Engineer: An arginine on one strand of our target, a type II toxin-antitoxin system HicB family antitoxin, meets three aromatic rings and a glutamate from the starting antibody Fv.

Target: MKFTIIIEEGEDGYLLSEVVELSGCRSQAKSYEELIRRTRKAILVYLEAEKPQRLTRFVGIRQIDVEA

Starting Fv: VH: EVQLVESGGGLVQPGGSLRLSCAASGFTISSYEMNWVRQAPGKGLEWVGFIYYFASKVTTEYSTSVKGRFTISRDNSKNTLYLQMNSLRAEDTAVYYCARAAKYPSPDFWGQGTLVTVSS VL: DIQMTQSPSSLSASVGDRVTITCRASSSVAQVHWYQQKPGKAPKLLIYDTDKLESGVPSRFSGSGSGTDYTLTISSLQPEDFATYYCQQYLFNQFTFGQGTKLEIK

Backbone model:
């Protein structure tokens, strides 16, 4: 089962994640490896309580440039 | 040095409103999840709610005991967190703490609290 | 909603004792965090992510557990450990604290 994770770097240089398919499934860590470990652990616990519903097919996330 | 200073507590009648402030220094509040946690006299800790910014979105969530009555906001220019409390009840009587969460999901720095008393 | 139930609600122990406090979740949780609160003071984080010691916390404190059952252990109780201890979890955008365990030093 695949999950979509958005990752951002905070002002203090730590990494933040949120799992798109699981509302409120967030993690923080100082390294990418630790972040993925914590995120995977959190996902597994969320799945024990509730399975996500997907009403549409995931095709990707993209960044695009817009001159403004 | 990291500091969180709560203010705005006091005596209020049931059904009344009160706004608490939490002034932060030594860090930028918009970079962290900020929480309100309360403690009724002689009782345990109860989470009230949080606010955080991620993926260009501000998110707030509340405990079921206060949802619909309390609103968390912040003023980034003043580095200040707020708790607007409406329709206050006697069971809302507590010391209210603001807390920063730098280690998910665990508030790691707490203010000293401000007392709210709801009574006739 | 996930409830966190601590045991015992209170205990007395002597300096040098090994003390264990438990926290049980009503359903499985990802991790548990532990806080110490001394009278008249704000809570202080001791253990995060179940078993990781917060900076500046003495090594006599340790945490363990998984699923629904978690423990905080003080290996050799010191006079400054008089406090109330809380466990806490986060799931589904909700933070839940245990009811607390009051530790009294004889």
């Amino acid at each position: 089962m695949k999950f979509t994770i958005i990752i951002e770097e905070g002002e203090d240089g730590y990494l933040l994640s949120e799992v798109v398919e699981l509302s409120g499934c967030r993690s923080q860590a100082k390294s990418y490896e630790e972040l993925i470990r914590r995120t995977r652990k959190a996902i597994l616990v969320y799945l024990e309580a509730e399975k996500p519903q997907r009403l549409t097919r995931f095709v990707g996330i993209r960044q695009i440039d817009v001159e403004a | 040095e990291v500091q969180l200073v709560e203010s705005g507590g006091g005596l209020v009648q049931p059904g009344g409103s009160l706004r608490l402030s939490c002034a932060a220094s030594g860090f930028t509040i918009s970079s962290y999840e900020m929480n309100w946690v309360r403690q009724a006299p002689g009782k345990g800790l109860e989470w009230v709610g949080f606010i955080y910014y991620f993926a260009s979105k501000v998110t707030t969530e509340y405990s079921t005991s206060v949802k619909g009555r309390f609103t968390i906001s912040r003023d980034n220019s003043k580095n200040t967190l707020y708790l607007q409390m409406n329709s206050l009840r006697a069971e809302d009587t507590a010391v209210y703490y603001c807390a920063r969460a730098a280690k998910y999901p665990s508030p790691d720095f707490w203010g000293q609290g401000t007392l709210v008393t709801v009574s006739s | 909603d996930i409830q966190m139930t601590q045991s015992p609600s209170s205990l007395s122990a002597s300096v040098g004792d090994r003390v264990t406090i438990t926290c049980r979740a009503s359903s499985s949780v990802a991790q548990v965090h532990w806080y110490q609160q001394k009278p008249g003071k704000a809570p202080k984080l001791l253990i995060y992510d179940t078993d990781k010691l917060e900076s500046g916390v003495p090594s006599r404190f340790s945490g363990s557990g998984s699923g629904t059952d978690y423990t905080l252990t003080i290996s050799s109780l010191q006079p400054e450990d008089f406090a109330t201890y809380y466990c806490q979890q986060y799931l589904f955008n909700q933070f839940t604290f245990g009811q607390g365990t009051k530790l009294e030093i004889k």

How should I read the results?

Analyst: Every structure and outcome here is computed, not measured. Binder residues carry HC or LC for heavy or light chain, numbered sequentially along each; the rest, including that arginine, Arg26, are the target's.

Engineer: What happens with HC Thr28→Pro + HC Tyr104→Lys + LC Ser28→Asp?

Analyst: That is expected to be a weaker binder. LC Ser28's hydrogen bond to Glu48 gives way to an acid facing an acid, a plausible penalty. HC Lys104 lies against Leu16 where the tyrosine met Arg26, and LC Tyr90 loses its hydrogen bonds. The start remains the working design.

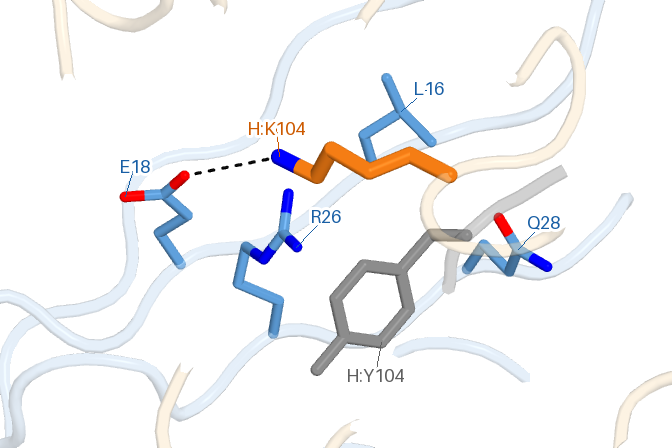
HC Tyr104→Lys near Leu16, Glu18, Arg26 and Gln28, with the old side chain gray, the new orange and target residues blue. Throughout, dashed lines are the polar contacts of just the one model drawn; a bond that most other predictions lack is treated as absent in the text.

Engineer: And HC Phe50→Ile + HC Tyr104→His + LC Tyr90→His?

Analyst: Predicted binding is about the same, so nothing is kept. All three original rings lean on Arg26, and their replacements largely let go, with HC His104 turning to Gln28. The contacts don't explain why this costs so little.

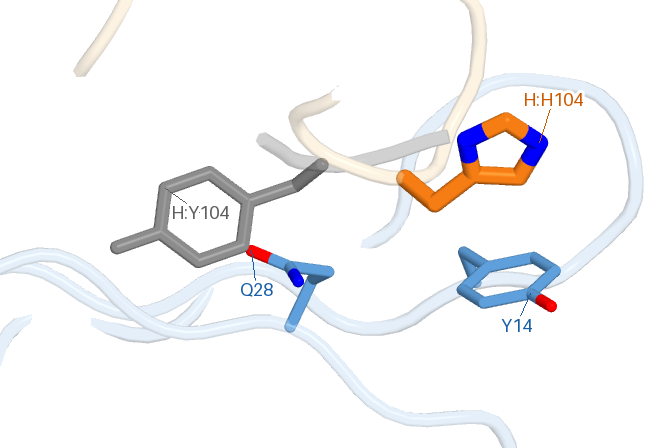
HC Tyr104→His near Tyr14 and Gln28.

Engineer: What about HC Phe54→Tyr + LC Tyr48→Ala + LC Tyr90→Phe?

Analyst: A weaker binder is expected, with no reliable placement on the target. HC Phe54, in CDR-H2, normally covers Ile6, Glu8, Leu16, Ser17 and Glu18. An added hydroxyl may fit poorly there, but LC Phe90 also lacks the hydroxyl available for bonding to Gly24 and Arg26.

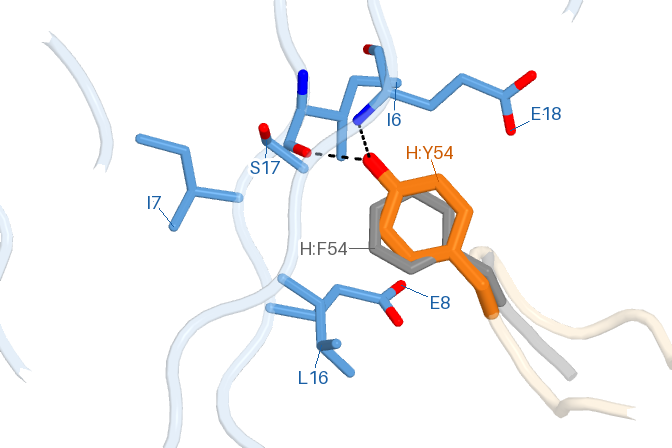
HC Phe54→Tyr beside Ile6, Glu8, Leu16 and Glu18.

Engineer: How does HC Tyr52→Phe + HC Ser56→Ile + HC Tyr104→Trp fare?

Analyst: It is expected to bind more weakly. Both new rings still meet Arg26, but HC Phe52 cannot hydrogen-bond to Glu18, and HC Ile56 gives up a faint contact with Glu8. No single mutation can be blamed.

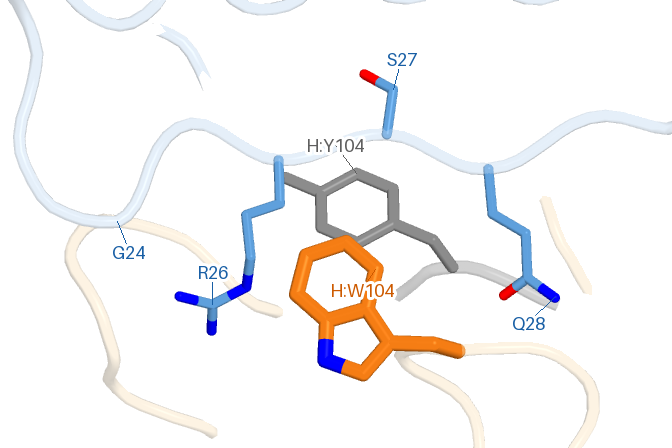
HC Tyr104→Trp beside Arg26 and Gln28.

Engineer: And HC Tyr52→Ile alone?

Analyst: Expected strength is essentially unchanged, and the tyrosine stays. Isoleucine touches Leu16 as well as Arg26, perhaps offsetting the lost Glu18 hydrogen bond and the lost salt bridge from HC Glu33 to Arg26. That hydrogen bond therefore looks dispensable.

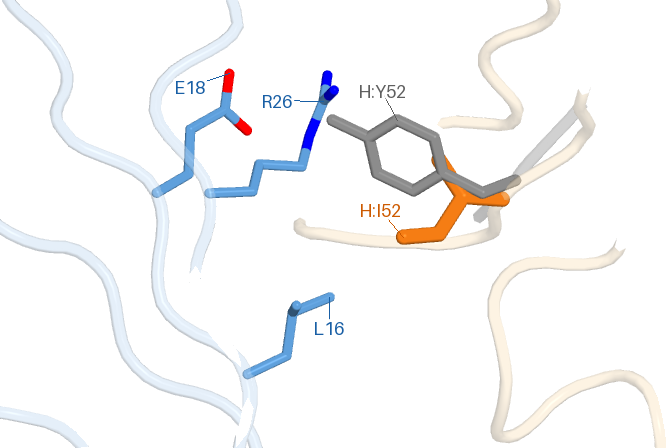
HC Tyr52→Ile among Leu16, Glu18 and Arg26.

Engineer: What does HC Phe50→Leu + HC Phe54→Trp + HC Tyr104→Asp give?

Analyst: A weaker binder, by prediction, and an uncertain docking. Two rings beside Arg26 disappear, while tryptophan may be too bulky for the patch around Ile6 and Leu16.

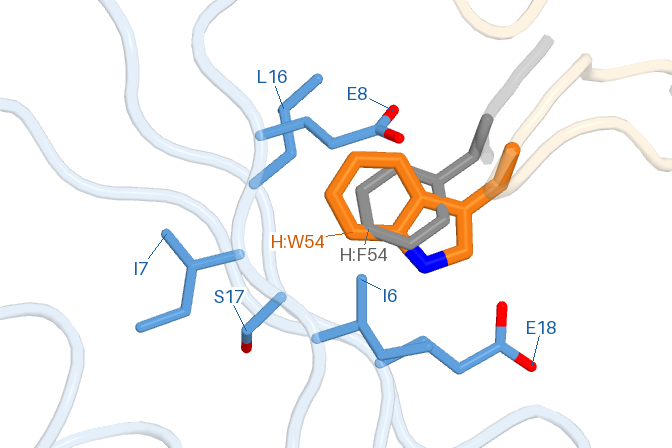
HC Phe54→Trp beside Ile6, Glu8, Leu16 and Glu18.

Engineer: On the light chain, LC Val29→Thr + LC Leu91→Tyr + LC Phe92→Tyr?

Analyst: This is expected to match the working design, which stands. In CDR-L3, LC Tyr91 keeps Val45 and Tyr46 and adds Ala49, while LC Tyr92 trades Ala49 for Ser23. Backbone hydrogen bonds to Tyr46 and Lys41 go. This hydrophobic helix face seems to accept different large side chains.

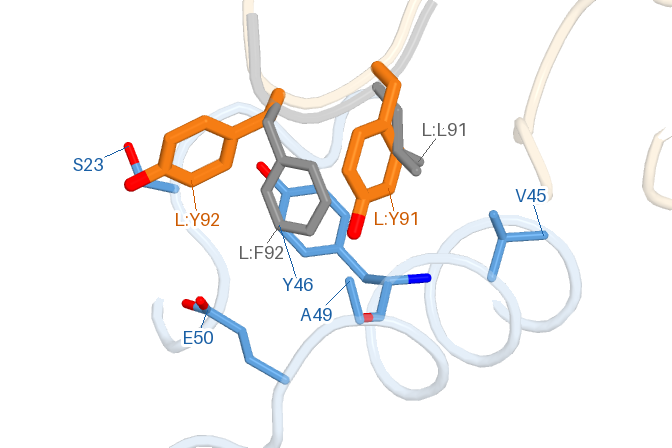
LC Leu91→Tyr + LC Phe92→Tyr near Ser23, Val45, Tyr46 and Ala49.

Engineer: Then HC Phe54→Val + LC Asp49→Leu + LC Leu91→Ile?

Analyst: Binding is expected to weaken, and the complex is poorly defined. Valine probably cannot span the phenylalanine's patch, and LC Leu49 cannot form the aspartate's salt bridges to Arg37 and Arg38.

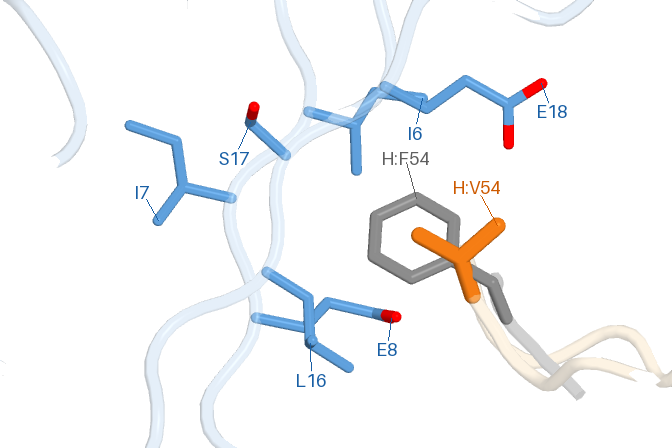
HC Phe54→Val beside Ile6, Glu8, Leu16 and Glu18.

Engineer: What of HC Ser31→Met + HC Tyr52→Gln + LC Phe92→Asn?

Analyst: The expectation is a weaker binder, without a dependable binding mode. The serine hydroxyl that bonds to Glu11 is gone, and polar amides replace rings that cover Arg26, Tyr46 and Ala49, plausibly burying less surface.

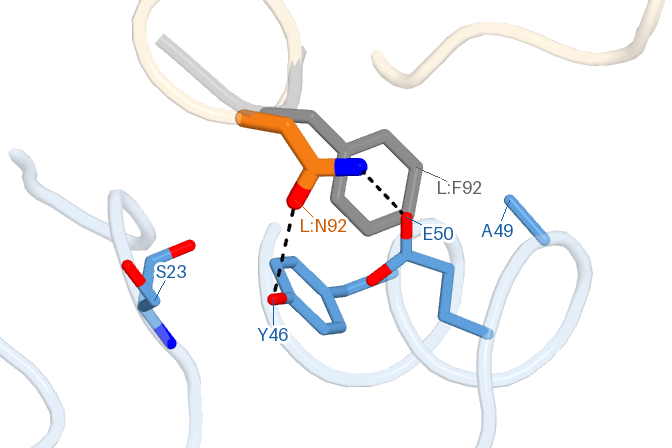
LC Phe92→Asn near Tyr46, Ala49 and Glu50.

Engineer: And HC Phe54→Asn + HC Ala101→Glu + LC Asp49→Trp?

Analyst: That is expected to be a far weaker binder, with no trustworthy arrangement to inspect. Asparagine offers little to Ile6 and Leu16, and glutamate brings bulk and charge where alanine only grazes Gln28. The tryptophan's share cannot be separated here.

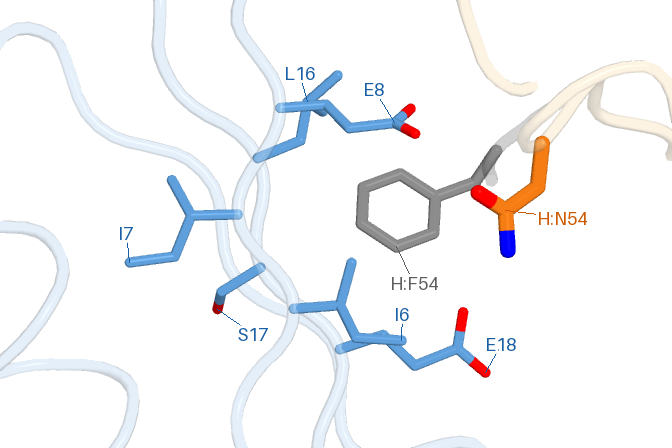
HC Phe54→Asn, overlaid on the earlier pose, beside Ile6, Glu8, Leu16 and Glu18.

Engineer: What does LC Asp49→Trp do by itself?

Analyst: It is expected to make a stronger binder, and joins the working design. The CDR-L2 aspartate pairs with Arg37 and Arg38 but sits near Glu34. Tryptophan removes that repulsion and rests against Tyr14, Gln28 and Arg38, apparently outweighing the lost salt bridges. The previous round's loss thus points toward its HC mutations.

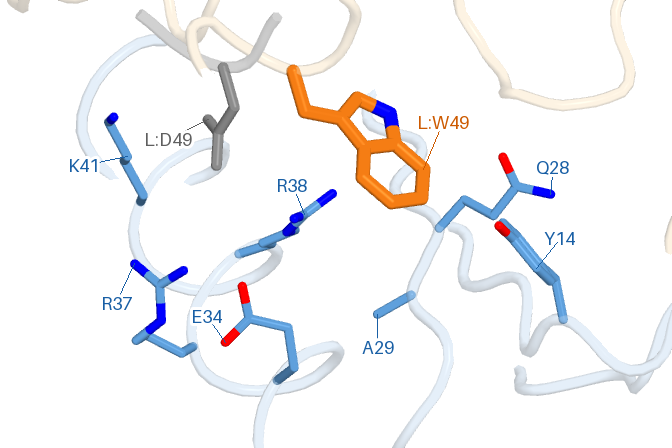
LC Asp49→Trp among Tyr14, Gln28, Glu34, Arg37 and Arg38.

Engineer: From there, HC Tyr52→Glu + HC Tyr104→Leu + LC Val29→Ile?

Analyst: A much weaker binder is expected, and its position is unresolved. Both tyrosines hydrogen-bond to Arg26 in the working design. HC Glu52 would also put negative charge near Glu18, a possible repulsion.

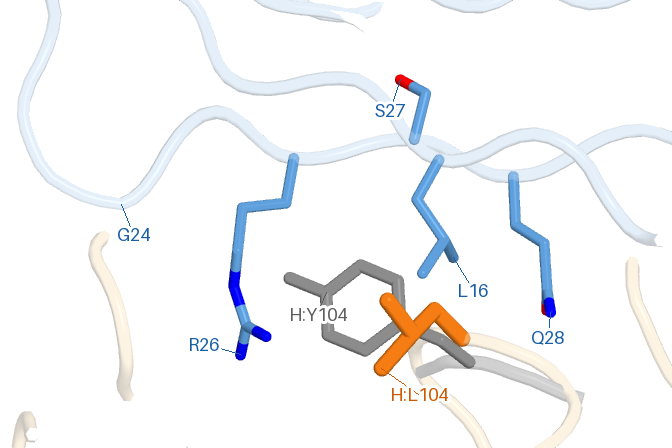
HC Tyr104→Leu, overlaid on the earlier pose, near Leu16, Arg26 and Gln28.

Engineer: How about HC Pro105→Leu?

Analyst: Predicted strength holds level, so it is set aside. Leucine reaches Arg26 and Ser27 from CDR-H3, where proline has no lasting contact. However, HC Tyr52 loses its bond to Arg26 and CDR-L3 loosens from Tyr46, which may cancel the gain.

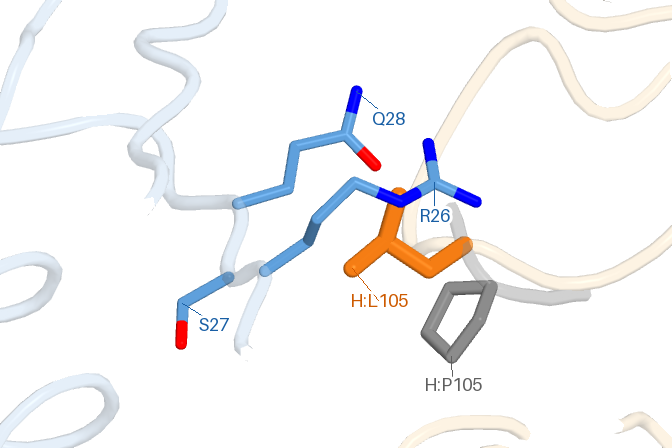
HC Pro105→Leu beside Arg26, Ser27 and Gln28.

Engineer: And HC Tyr104→Leu on its own?

Analyst: It is expected to be neither stronger nor weaker, and is not adopted. Leucine leaves Arg26 and Ser27 for Leu16 but keeps Gln28, including a backbone hydrogen bond that needs no ring. Suspicion for the earlier large drop shifts toward HC Glu52, though that is never isolated.

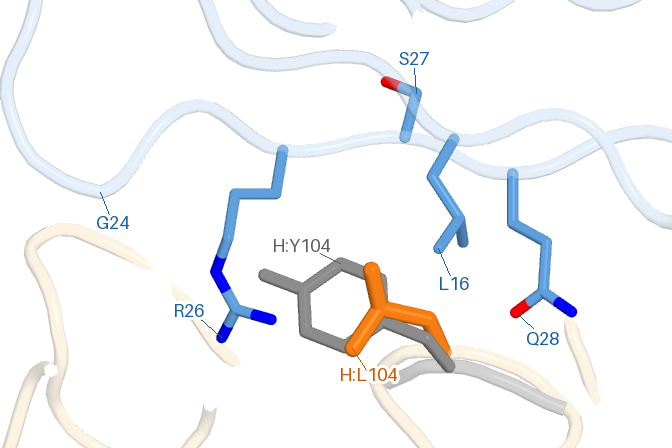
HC Tyr104→Leu near Leu16, Arg26 and Gln28.

Engineer: What about HC Glu33→Gln + HC Ala102→Asp + LC Val29→Met?

Analyst: The prediction is a weaker binder. The salt bridge to Arg26 becomes a neutral hydrogen bond, and HC Asp102 loses the alanine's backbone bond to Gln28. LC Met29 reaches Glu48, seemingly without compensating.

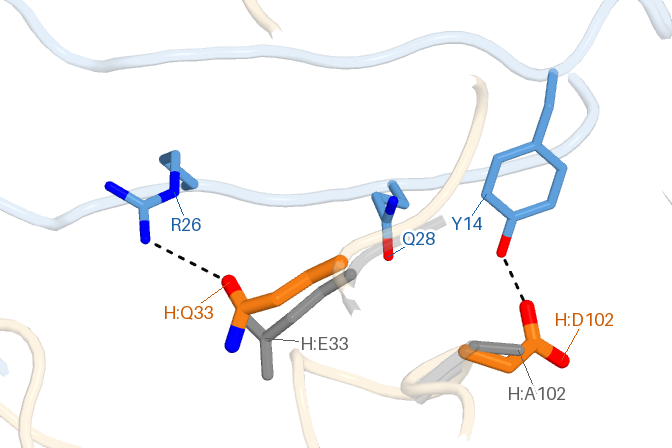
HC Glu33→Gln + HC Ala102→Asp near Tyr14, Arg26 and Gln28.

Engineer: And HC Pro105→Leu + LC Ala30→Val + LC Trp49→Asp?

Analyst: Together they are expected to give a stronger binder, and all enter the working design. LC Val30 keeps the backbone bond to Lys41 and adds hydrophobic contact with Ala42 and Val45. LC Asp49 regains its Arg38 salt bridge. HC Leu105 meets Arg26 and bonds through its backbone to Gln28, while HC Tyr104 moves from Arg26 to Tyr14, Ala29 and Glu34. Since leucine alone changes little and tryptophan earlier outperforms aspartate, the benefit may come from valine or from the combination.

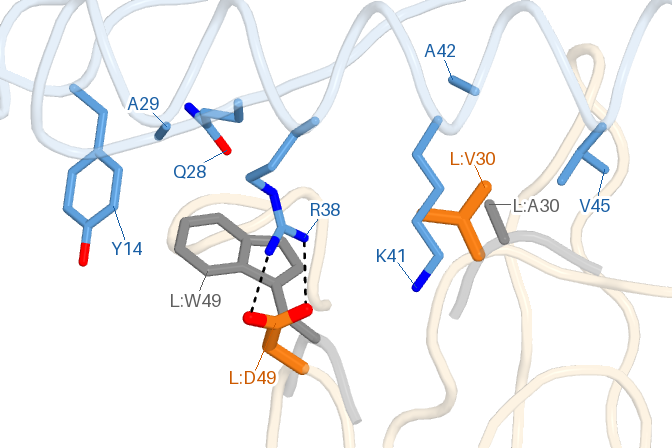
LC Ala30→Val + LC Trp49→Asp near Tyr14, Arg38, Lys41, Ala42 and Val45.

Engineer: What does HC Ala55→His do?

Analyst: Binding is expected to stay comparable, so alanine remains. Histidine retains the Ile6 contact and the backbone bond to Glu8, adding a side-chain bond to that glutamate. Extra contacts bring no evident benefit here.

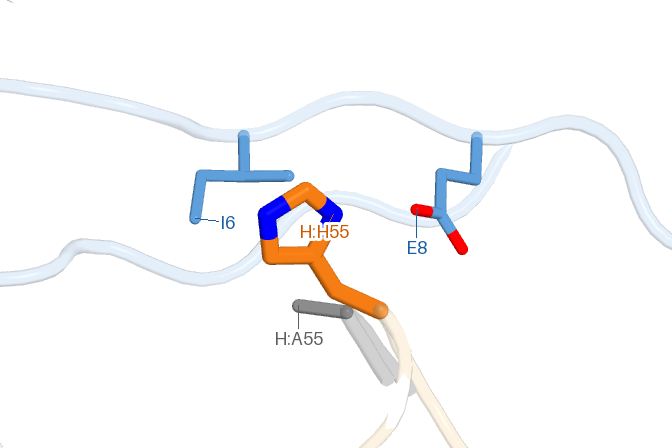
HC Ala55→His beside Ile6 and Glu8.

Engineer: And HC Ala102→Ile + HC Pro107→Phe + LC Gln31→Asn?

Analyst: This is expected to be a stronger binder, and all three are kept. HC Ile102 lies against the Tyr14 ring, where alanine only skims Asp12 and Gln28. HC Phe107 makes no persistent target contact, and LC Asn31 gives up a hydrogen bond to Arg38. Elsewhere, HC Tyr32 gains a bond to Asp12 as HC Ser31 loses one to Glu11. The isoleucine is a plausible contributor, but none is tested alone.

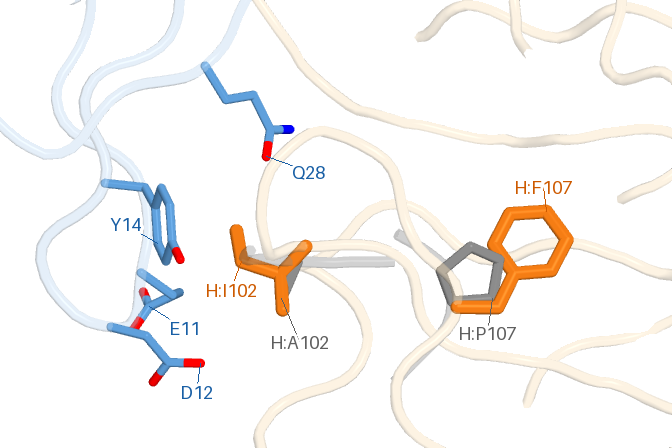
HC Ala102→Ile + HC Pro107→Phe, with Glu11, Asp12, Tyr14 and Gln28.

Engineer: Which design is best overall?

Analyst: That one, with a confidently modelled interface and far stronger expected binding than the start. It carries HC Ala102→Ile + HC Pro105→Leu + HC Pro107→Phe + LC Ala30→Val + LC Gln31→Asn.

Final Fv: VH: EVQLVESGGGLVQPGGSLRLSCAASGFTISSYEMNWVRQAPGKGLEWVGFIYYFASKVTTEYSTSVKGRFTISRDNSKNTLYLQMNSLRAEDTAVYYCARAIKYLSFDFWGQGTLVTVSS VL: DIQMTQSPSSLSASVGDRVTITCRASSSVVNVHWYQQKPGKAPKLLIYDTDKLESGVPSRFSGSGSGTDYTLTISSLQPEDFATYYCQQYLFNQFTFGQGTKLEIK

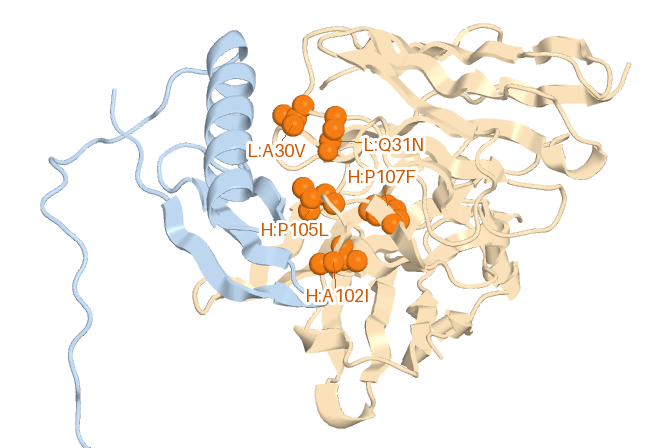
The final complex, with the target pale blue, the binder pale orange and side chains that differ from the start as orange spheres.

Engineer: So what does this target want?

Analyst: The predictions favor hydrophobic coverage edged with matching charges. On the strands, that means HC Phe54 over Ile6 and Leu16, HC Ile102 and HC Tyr104 against Tyr14, and CDR-H3 backbone bonds to Gln28. Arg26 takes an acid at HC 33, with tyrosines at HC 52 and LC 90 and leucine at HC 105, although its aromatic partners show some tolerance.

On the helices, they favor valine at LC 30 against Ala42 and Val45, and large hydrophobic or aromatic residues at LC 91 and LC 92 across Val45, Tyr46 and Ala49. Beside Arg38, LC 49 suits aspartate or tryptophan, depending on its neighbors.

They disfavor replacing HC Phe54, placing acids near Glu18 or Glu48, and neutralizing HC Glu33. Each of those cautions is an inference from rounds that combine several mutations.